# Shaping an antibody against a CopG family regulator

The target is a CopG family transcriptional regulator from Thermococcus, possibly a single domain of it: MGKKEYKKLNVLMHVETYRSLKEYSEENNIAMIKVIIKALNFSIKHLDKFKKFLQQYADFISDDITTLRTFSVSEINHERIKVWAEKLGLSMSTWVDSAVAFYLAKRQKI

The starting binder is an antibody Fv: VH: QVQLQQSGAELVRPGTSVKISCKASGYNFKSRKLGWVKQRPGHGLEWIGDIYLILGRRNYNEKFKGKATLTADTSSSTAYMQLSSLTSEDSAVYFCATRGRGEEYWGQGTTLTVSS VL: DIQMTQSSSSFSVSLGDRTTITCKASEDVNNYLAWFQQKPGNAPRLLISGASTLQTGVPSRFSGSGSGKDYTLSITSLQTEDVATYYCQQRYRVPYTFGGGTKLEIK

The site combines acidic residues (Glu16, Glu23, Asp59, Asp63, Asp64), a hydrophobic patch (Phe53, Tyr57, Phe60, Ala101) and the tail ending at Ile110. Binder residues are marked heavy or light, and unmarked residues are the target's. Numbering runs sequentially along each chain, without an antibody numbering scheme. All structures and outcomes are computed, not measured.

## Design 1

Problem: Heavy Ile54 rests against Phe53, Gln56, Tyr57 and Phe60. Heavy Arg101 contacts Asp59, Ser62 and Asp63, and light Tyr32 contacts Ile65 and Thr66. How do heavy Ile54Val, heavy Arg101His and light Tyr32Thr affect recognition?

Solution: Predicted recognition suffers, and no reliable pose emerges. All three side chains shrink, which may loosen several contacts at once. The starting design remains the running best.

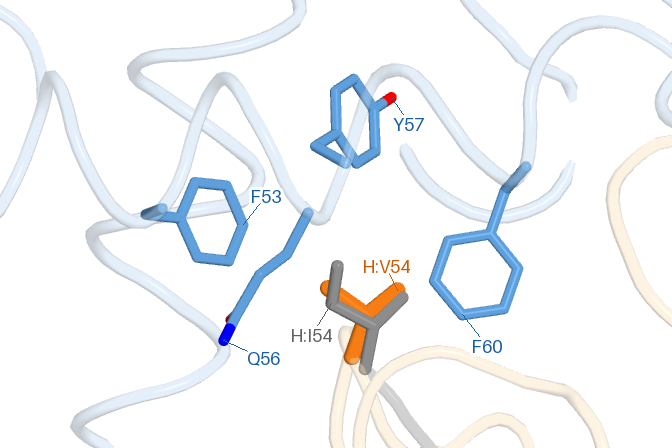
Heavy Ile54Val beside Phe53, Gln56, Tyr57 and Phe60, with the old side chain gray, the new one orange and target residues blue. Here and below, any dashes link polar atoms that lie close in one sampled model; only those that persist from model to model count as bonds in the text.

## Design 2

Problem: Heavy Lys33 touches Phe60 and forms a salt bridge with Asp64, while heavy Asn59 hydrogen-bonds to Glu16. Do heavy Lys33His and Asn59Tyr hurt binding?

Solution: Yes, predicted binding suffers badly, leaving the pose uncertain. Histidine is shorter than lysine and mostly neutral, and tyrosine may crowd Glu16. Either could be responsible.

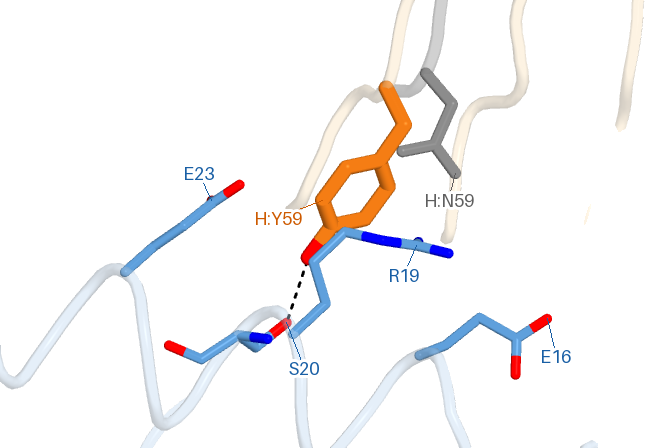
Heavy Asn59Tyr with Glu16, Arg19, Ser20 and Glu23.

## Design 3

Problem: Heavy Ser31, in CDR-H1, grazes Gln56, Asp59 and Phe60. Heavy Leu53, in CDR-H2, has no lasting contact. Could heavy Ser31Thr and Leu53Pro weaken the interaction?

Solution: Unlikely; they are predicted to strengthen it, and this becomes the running best. Heavy Thr31 packs against Gln56 and Asp59 and bonds backbone to backbone with Ile61, while heavy Pro53 brushes Ile110. Heavy Lys30 gains a hydrogen bond to Gln56 and heavy Arg32 meets Ile61, although contacts from heavy Lys33 to Phe60 and heavy Arg101 to Ser62 lapse. The added methyl may improve packing, and proline may stiffen its loop.

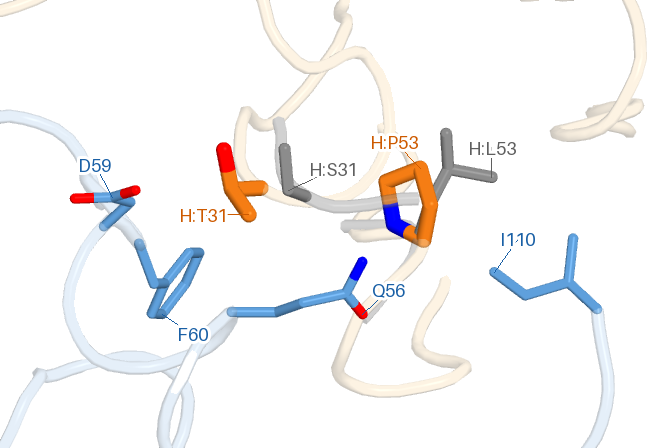
Heavy Ser31Thr and Leu53Pro with Gln56, Asp59, Phe60 and Ile110.

## Design 4

Problem: Heavy Lys30 and Asn59 hydrogen-bond to Gln56 and Glu16 respectively. Heavy Lys33 skims Ile61, and light Arg91 skims Ile65. What happens to binding with heavy Lys30Thr, Lys33Tyr and Asn59His plus light Arg91Ile?

Solution: It likely drops sharply, and the complex cannot be placed with confidence. Removing three positive charges may be costly against an acidic site. As in design 2, rings also replace both heavy Lys33 and Asn59.

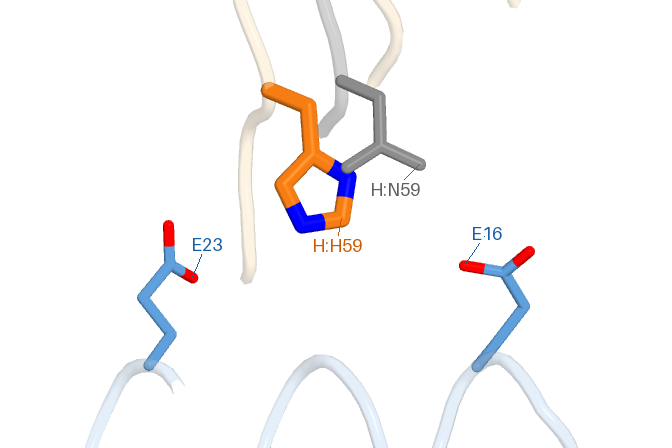
Heavy Asn59His with Glu16 and Glu23.

## Design 5

Problem: Heavy Tyr52, in CDR-H2, lies against Glu16 and Phe60. How does heavy Tyr52Met compare with the running best in affinity?

Solution: It falls short in the prediction. Methionine keeps both contacts, but heavy Thr31 and Arg32 lose their hold on Ile61. In this setting, the rigid ring may help position neighbouring CDR-H1.

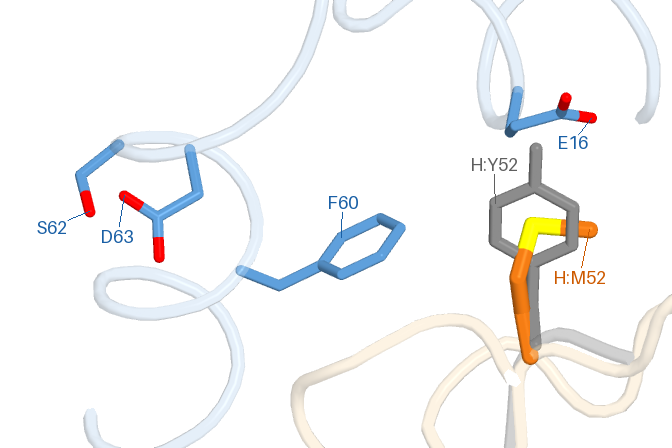
Heavy Tyr52Met with Glu16, Phe60, Ser62 and Asp63.

## Design 6

Problem: Heavy Arg32 leans on Ile61, and heavy Arg58 on Ile110. Would heavy Arg32Leu and Arg58Tyr leave the antibody binding any differently?

Solution: Yes, more weakly, as modelled. Heavy Tyr58 still meets Ile110, but heavy Leu32 makes no stable contact. Heavy Lys33 regains Phe60, while heavy Lys30 and Thr31 lose their hydrogen bonds to Gln56 and Ile61. A shifted CDR-H1 or the reduced positive charge could explain the loss.

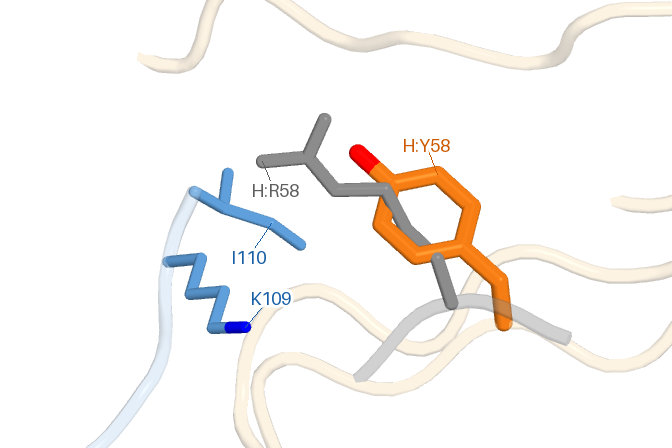
Heavy Arg58Tyr with Lys109 and Ile110.

## Design 7

Problem: Heavy Lys33 only brushes Ile61. What does heavy Lys33Arg do to recognition?

Solution: Predicted recognition looks essentially the same, so the mutation is not kept. Arginine preserves the charge but finds no steady partner here, so it probably adds little.

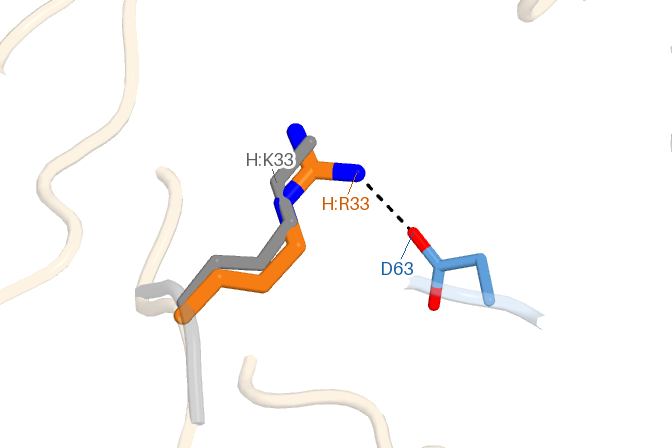
Heavy Lys33Arg with Asp63.

## Design 8

Problem: Heavy Tyr52 contacts Glu16 and Phe60. Before heavy Tyr52Leu goes on the order sheet, does it hurt binding?

Solution: Yes, binding is expected to suffer. Leucine keeps Glu16 but misses Phe60, and the CDR-H1 contacts with Ile61 disappear again. Heavy Thr31 trades packing on Asp59 for a hydrogen bond, and heavy Lys33 gains a salt bridge to Glu16. Removing the ring seems to open room for that lysine, without repaying the lost contacts.

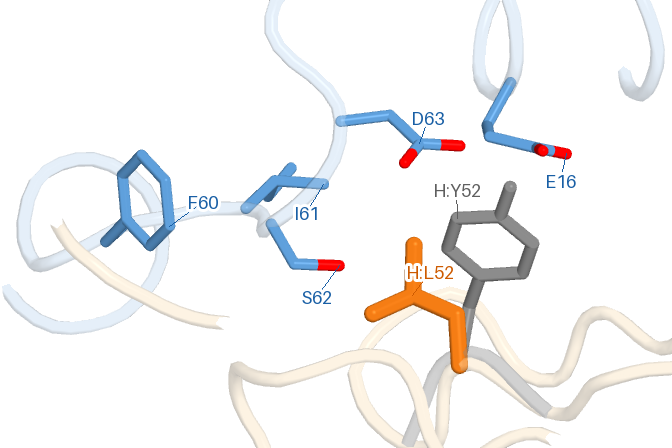
Heavy Tyr52Leu with Glu16, Phe60, Ile61, Ser62 and Asp63.

## Design 9

Problem: Heavy Gly56, in CDR-H2, sits loosely beside Gln108, Lys109 and Ile110. Could heavy Gly56Ala weaken the interaction?

Solution: Unlikely; the prediction is a stronger one, making this the running best. Alanine packs against Gln108. Its methyl group probably fills a small gap beside the target's tail and may also steady the loop.

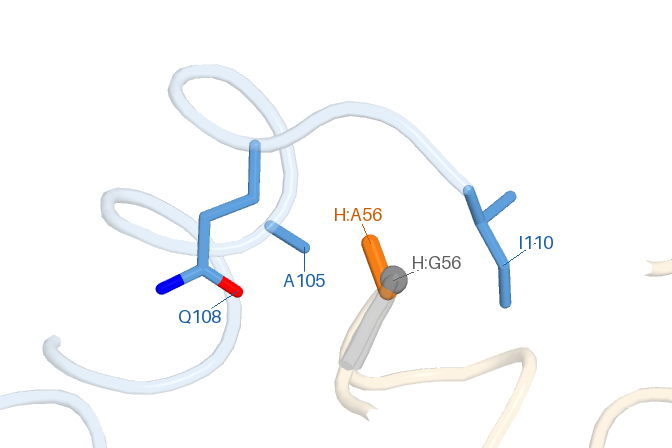
Heavy Gly56Ala with Ala105, Gln108 and Ile110.

## Design 10

Problem: Heavy Lys30 now only grazes Gln56, heavy Lys33 has no regular partner, and heavy Tyr52 touches Glu16 and Phe60. What happens to binding with heavy Lys30Leu, Lys33Arg and Tyr52Met?

Solution: It likely goes up, and all three mutations join the running best. Heavy Leu30 packs against Gln56, heavy Arg33 forms salt bridges with Glu16 and Asp64, and heavy Met52 keeps both of the tyrosine's contacts. Heavy Leu55 also reaches Tyr57.

Separately, the arginine is neutral and the methionine unfavorable (designs 7 and 5). Together, the slimmer methionine may let arginine reach the acids. Heavy Leu30 and Ala56 are also absent from those earlier designs, so this pairing remains an inference.

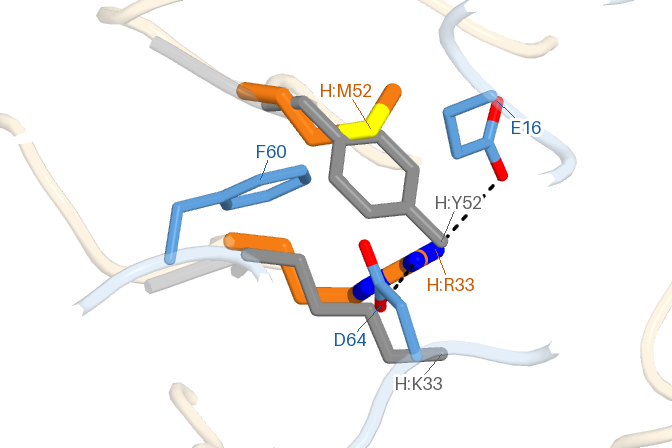
Heavy Tyr52Met and Lys33Arg with Glu16, Phe60 and Asp64.

## Design 11

Problem: Heavy Asn28, in CDR-H1, hydrogen-bonds to Gln56. How does heavy Asn28Asp compare with the running best in affinity?

Solution: The predictions match closely, and the running best stands. Similarly shaped aspartate keeps the bond, plausibly because it can still accept one from glutamine. Heavy Arg57 gains contacts with Ser20 and the Glu16 backbone, while heavy Thr31 loses a hydrogen bond to Asp59.

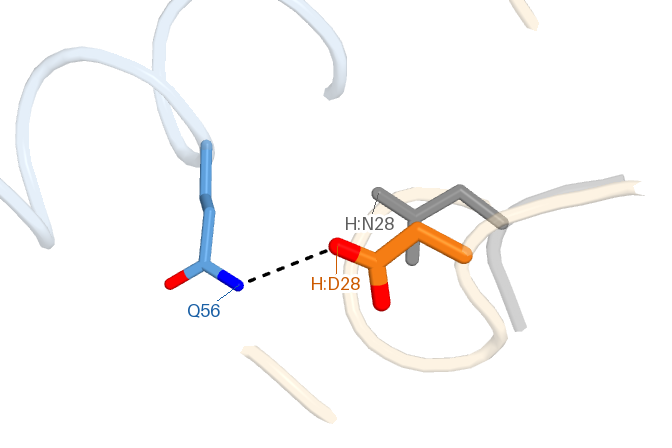
Heavy Asn28Asp with Gln56.

## Design 12

Problem: Heavy Arg58 rests on Ile110. In CDR-H3, heavy Arg101 forms a salt bridge with Asp59, and heavy Gly102 skims Asp63. Would heavy Arg58Val, Arg101Tyr and Gly102His change binding?

Solution: Yes, it is predicted to be much weaker, with no dependable pose. Tyrosine cannot keep the salt bridge, histidine may crowd the space by Asp63, and valine has less reach. Their effects cannot be separated.

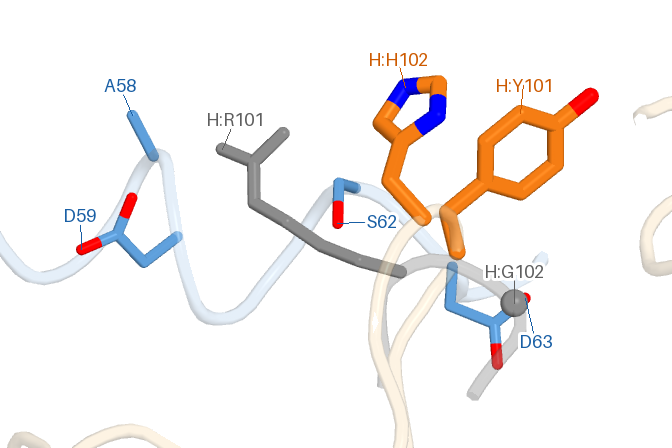
Heavy Arg101Tyr and Gly102His with Ala58, Asp59, Ser62 and Asp63.

## Design 13

Problem: Heavy Leu55 nestles among Glu16, Tyr57, Phe60 and Ala101, and heavy Ala56 meets Gln108. How do heavy Leu55Tyr and Ala56Ile affect recognition?

Solution: Predicted recognition suffers greatly, and the binding mode is unresolved. Both side chains grow, and the space around the tip of CDR-H2 may be too tight for them.

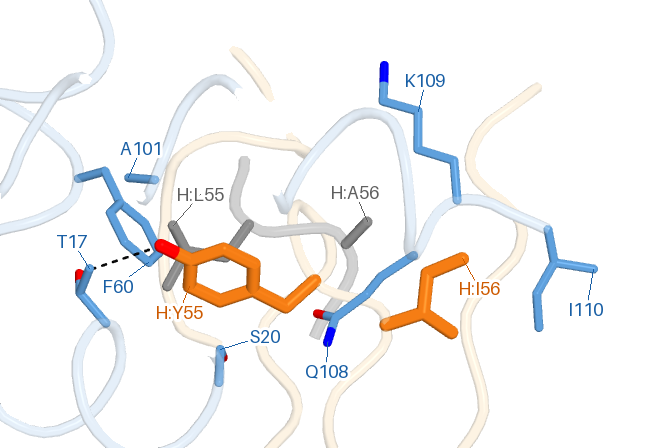
Heavy Leu55Tyr and Ala56Ile with Thr17, Ser20, Phe60, Ala101, Gln108, Lys109 and Ile110.

## Design 14

Problem: Heavy Leu55 occupies the hydrophobic patch, heavy Ala56 and Arg58 contact Gln108 and Ile110, and light Tyr92 grazes Ile65. Do heavy Leu55Glu, Ala56Lys and Arg58His with light Tyr92Phe hurt binding?

Solution: Yes, computed binding falls steeply, with no convincing pose. Glutamate would put a negative charge among nonpolar residues and near Glu16, and lysine may not fit where alanine does. These are plausible causes, though neither is isolated.

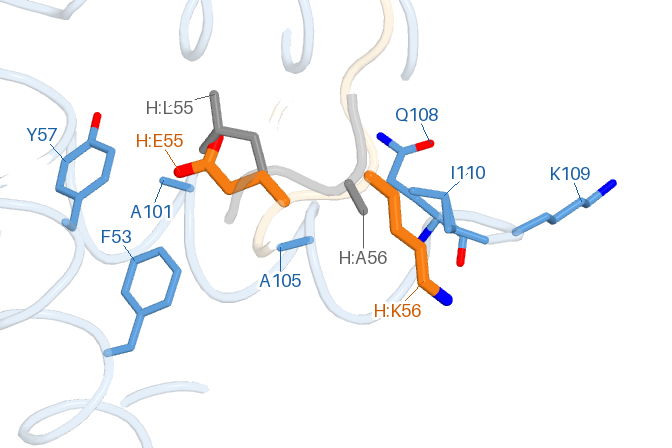
Heavy Leu55Glu and Ala56Lys, laid onto the earlier design's pose, with Phe53, Tyr57, Ala101, Ala105, Gln108, Lys109 and Ile110.

## Design 15

Problem: Light Tyr92, in CDR-L3, makes glancing contact with Ile65. Could light Tyr92Lys weaken the interaction?

Solution: Unlikely; it is predicted to stay similar, and the mutation is not kept. Lysine brushes Ile65 too, while heavy Arg57 loses a hydrogen bond to Ser20. This peripheral position probably contributes little.

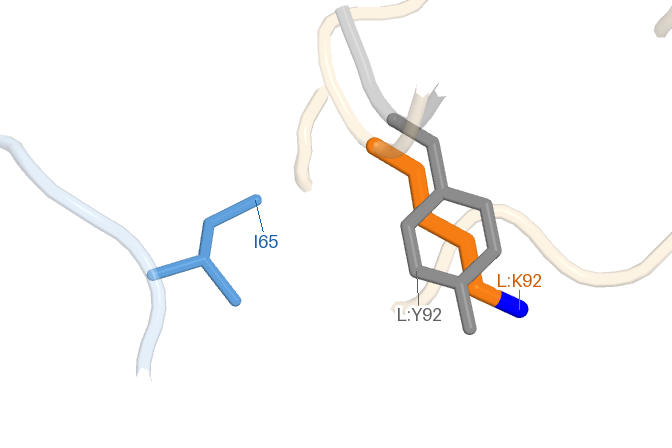
Light Tyr92Lys with Ile65.

## Design 16

Problem: Heavy Asn28 bonds to Gln56, and heavy Arg101 pairs with Asp59. Light Arg93 has no consistent contact, and light Val94 grazes Arg19. What happens to binding with heavy Asn28Asp and Arg101Lys plus light Arg93Ser and Val94Pro?

Solution: It likely rises, and this becomes the running best. Heavy Asp28 and Lys101 preserve the old contacts, light Ser93 stays clear of the target, and light Pro94 packs against Arg19. Heavy Gly102 gains a backbone bond to Asp63. Heavy Arg57 swaps its hydrogen bond to Ser20 for packing, and heavy Thr31 loses its bond to Asp59.

Heavy Asn28Asp is neutral alone, so the gain may come from the other mutations, perhaps through better seating of CDR-L3 and CDR-H3.

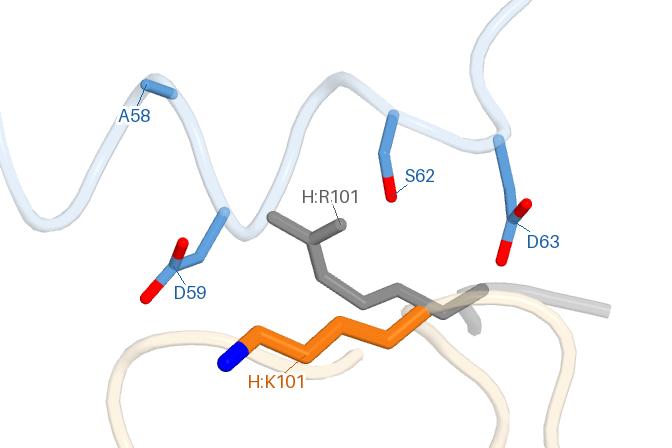
Heavy Arg101Lys with Ala58, Asp59, Ser62 and Asp63.

## Design 17

Problem: Heavy Arg33 bridges Glu16 and Asp64, and light Pro94 rests on Arg19. Light Tyr92 skims Ile65, and light Tyr96 skims Glu16 and Arg19. How does heavy Arg33Ser with light Tyr92Lys, Pro94Ser and Tyr96Gln compare with the running best in affinity?

Solution: Its predicted affinity is lower. None of the new residues holds a contact, although heavy Arg57 recovers its bond to Ser20. Losing the salt bridges and the Arg19 packing is the likely cost.

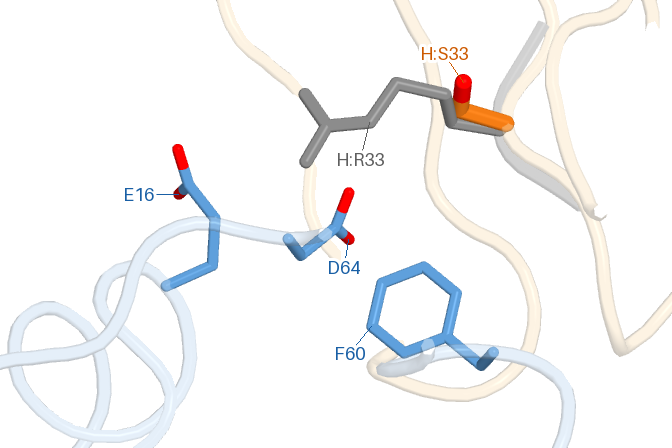
Heavy Arg33Ser with Glu16, Phe60 and Asp64.

## What this target wants

Design 16 is the overall best, accumulating the mutations of designs 3, 9, 10 and 16. It has a confidently modelled interface and is predicted to bind far better than the start.

Its sequence is: VH: QVQLQQSGAELVRPGTSVKISCKASGYDFLTRRLGWVKQRPGHGLEWIGDIMPILARRNYNEKFKGKATLTADTSSSTAYMQLSSLTSEDSAVYFCATRGKGEEYWGQGTTLTVSS VL: DIQMTQSSSSFSVSLGDRTTITCKASEDVNNYLAWFQQKPGNAPRLLISGASTLQTGVPSRFSGSGSGKDYTLSITSLQTEDVATYYCQQRYSPPYTFGGGTKLEIK

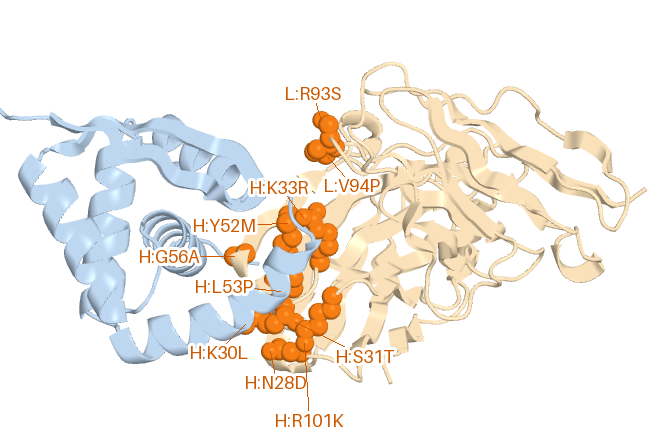
The final complex, with the target pale blue, the binder pale orange and side chains that differ from the start as orange spheres.

The predictions favor a compact nonpolar CDR-H2: heavy Ile54 and Leu55 in the aromatic patch, heavy Met52 against Phe60, and small heavy Pro53 and Ala56 beside the tail, where heavy Arg58 also holds Lys109 and Ile110.

Around this core, they favor long positive side chains facing acids: heavy Arg33 toward Glu16 and Asp64, heavy Arg57 toward Glu16 and Glu23, and heavy Lys101 toward Asp59. Heavy Met52 is favored only in combination, alongside heavy Arg33 and Leu30. Smaller residues complete the rim, with heavy Asp28 and Thr31 at Gln56, heavy Asn59 at Glu16 and heavy Gly102 at Asp63. Light Tyr32 and Pro94 add packing against Ile65 and Arg19.

The predictions argue against large or charged replacements at heavy 55 and 56, rings at heavy 33, 59, 101 and 102, and removal of the salt bridges. These warnings come from combined mutations, so each is less certain for any single position.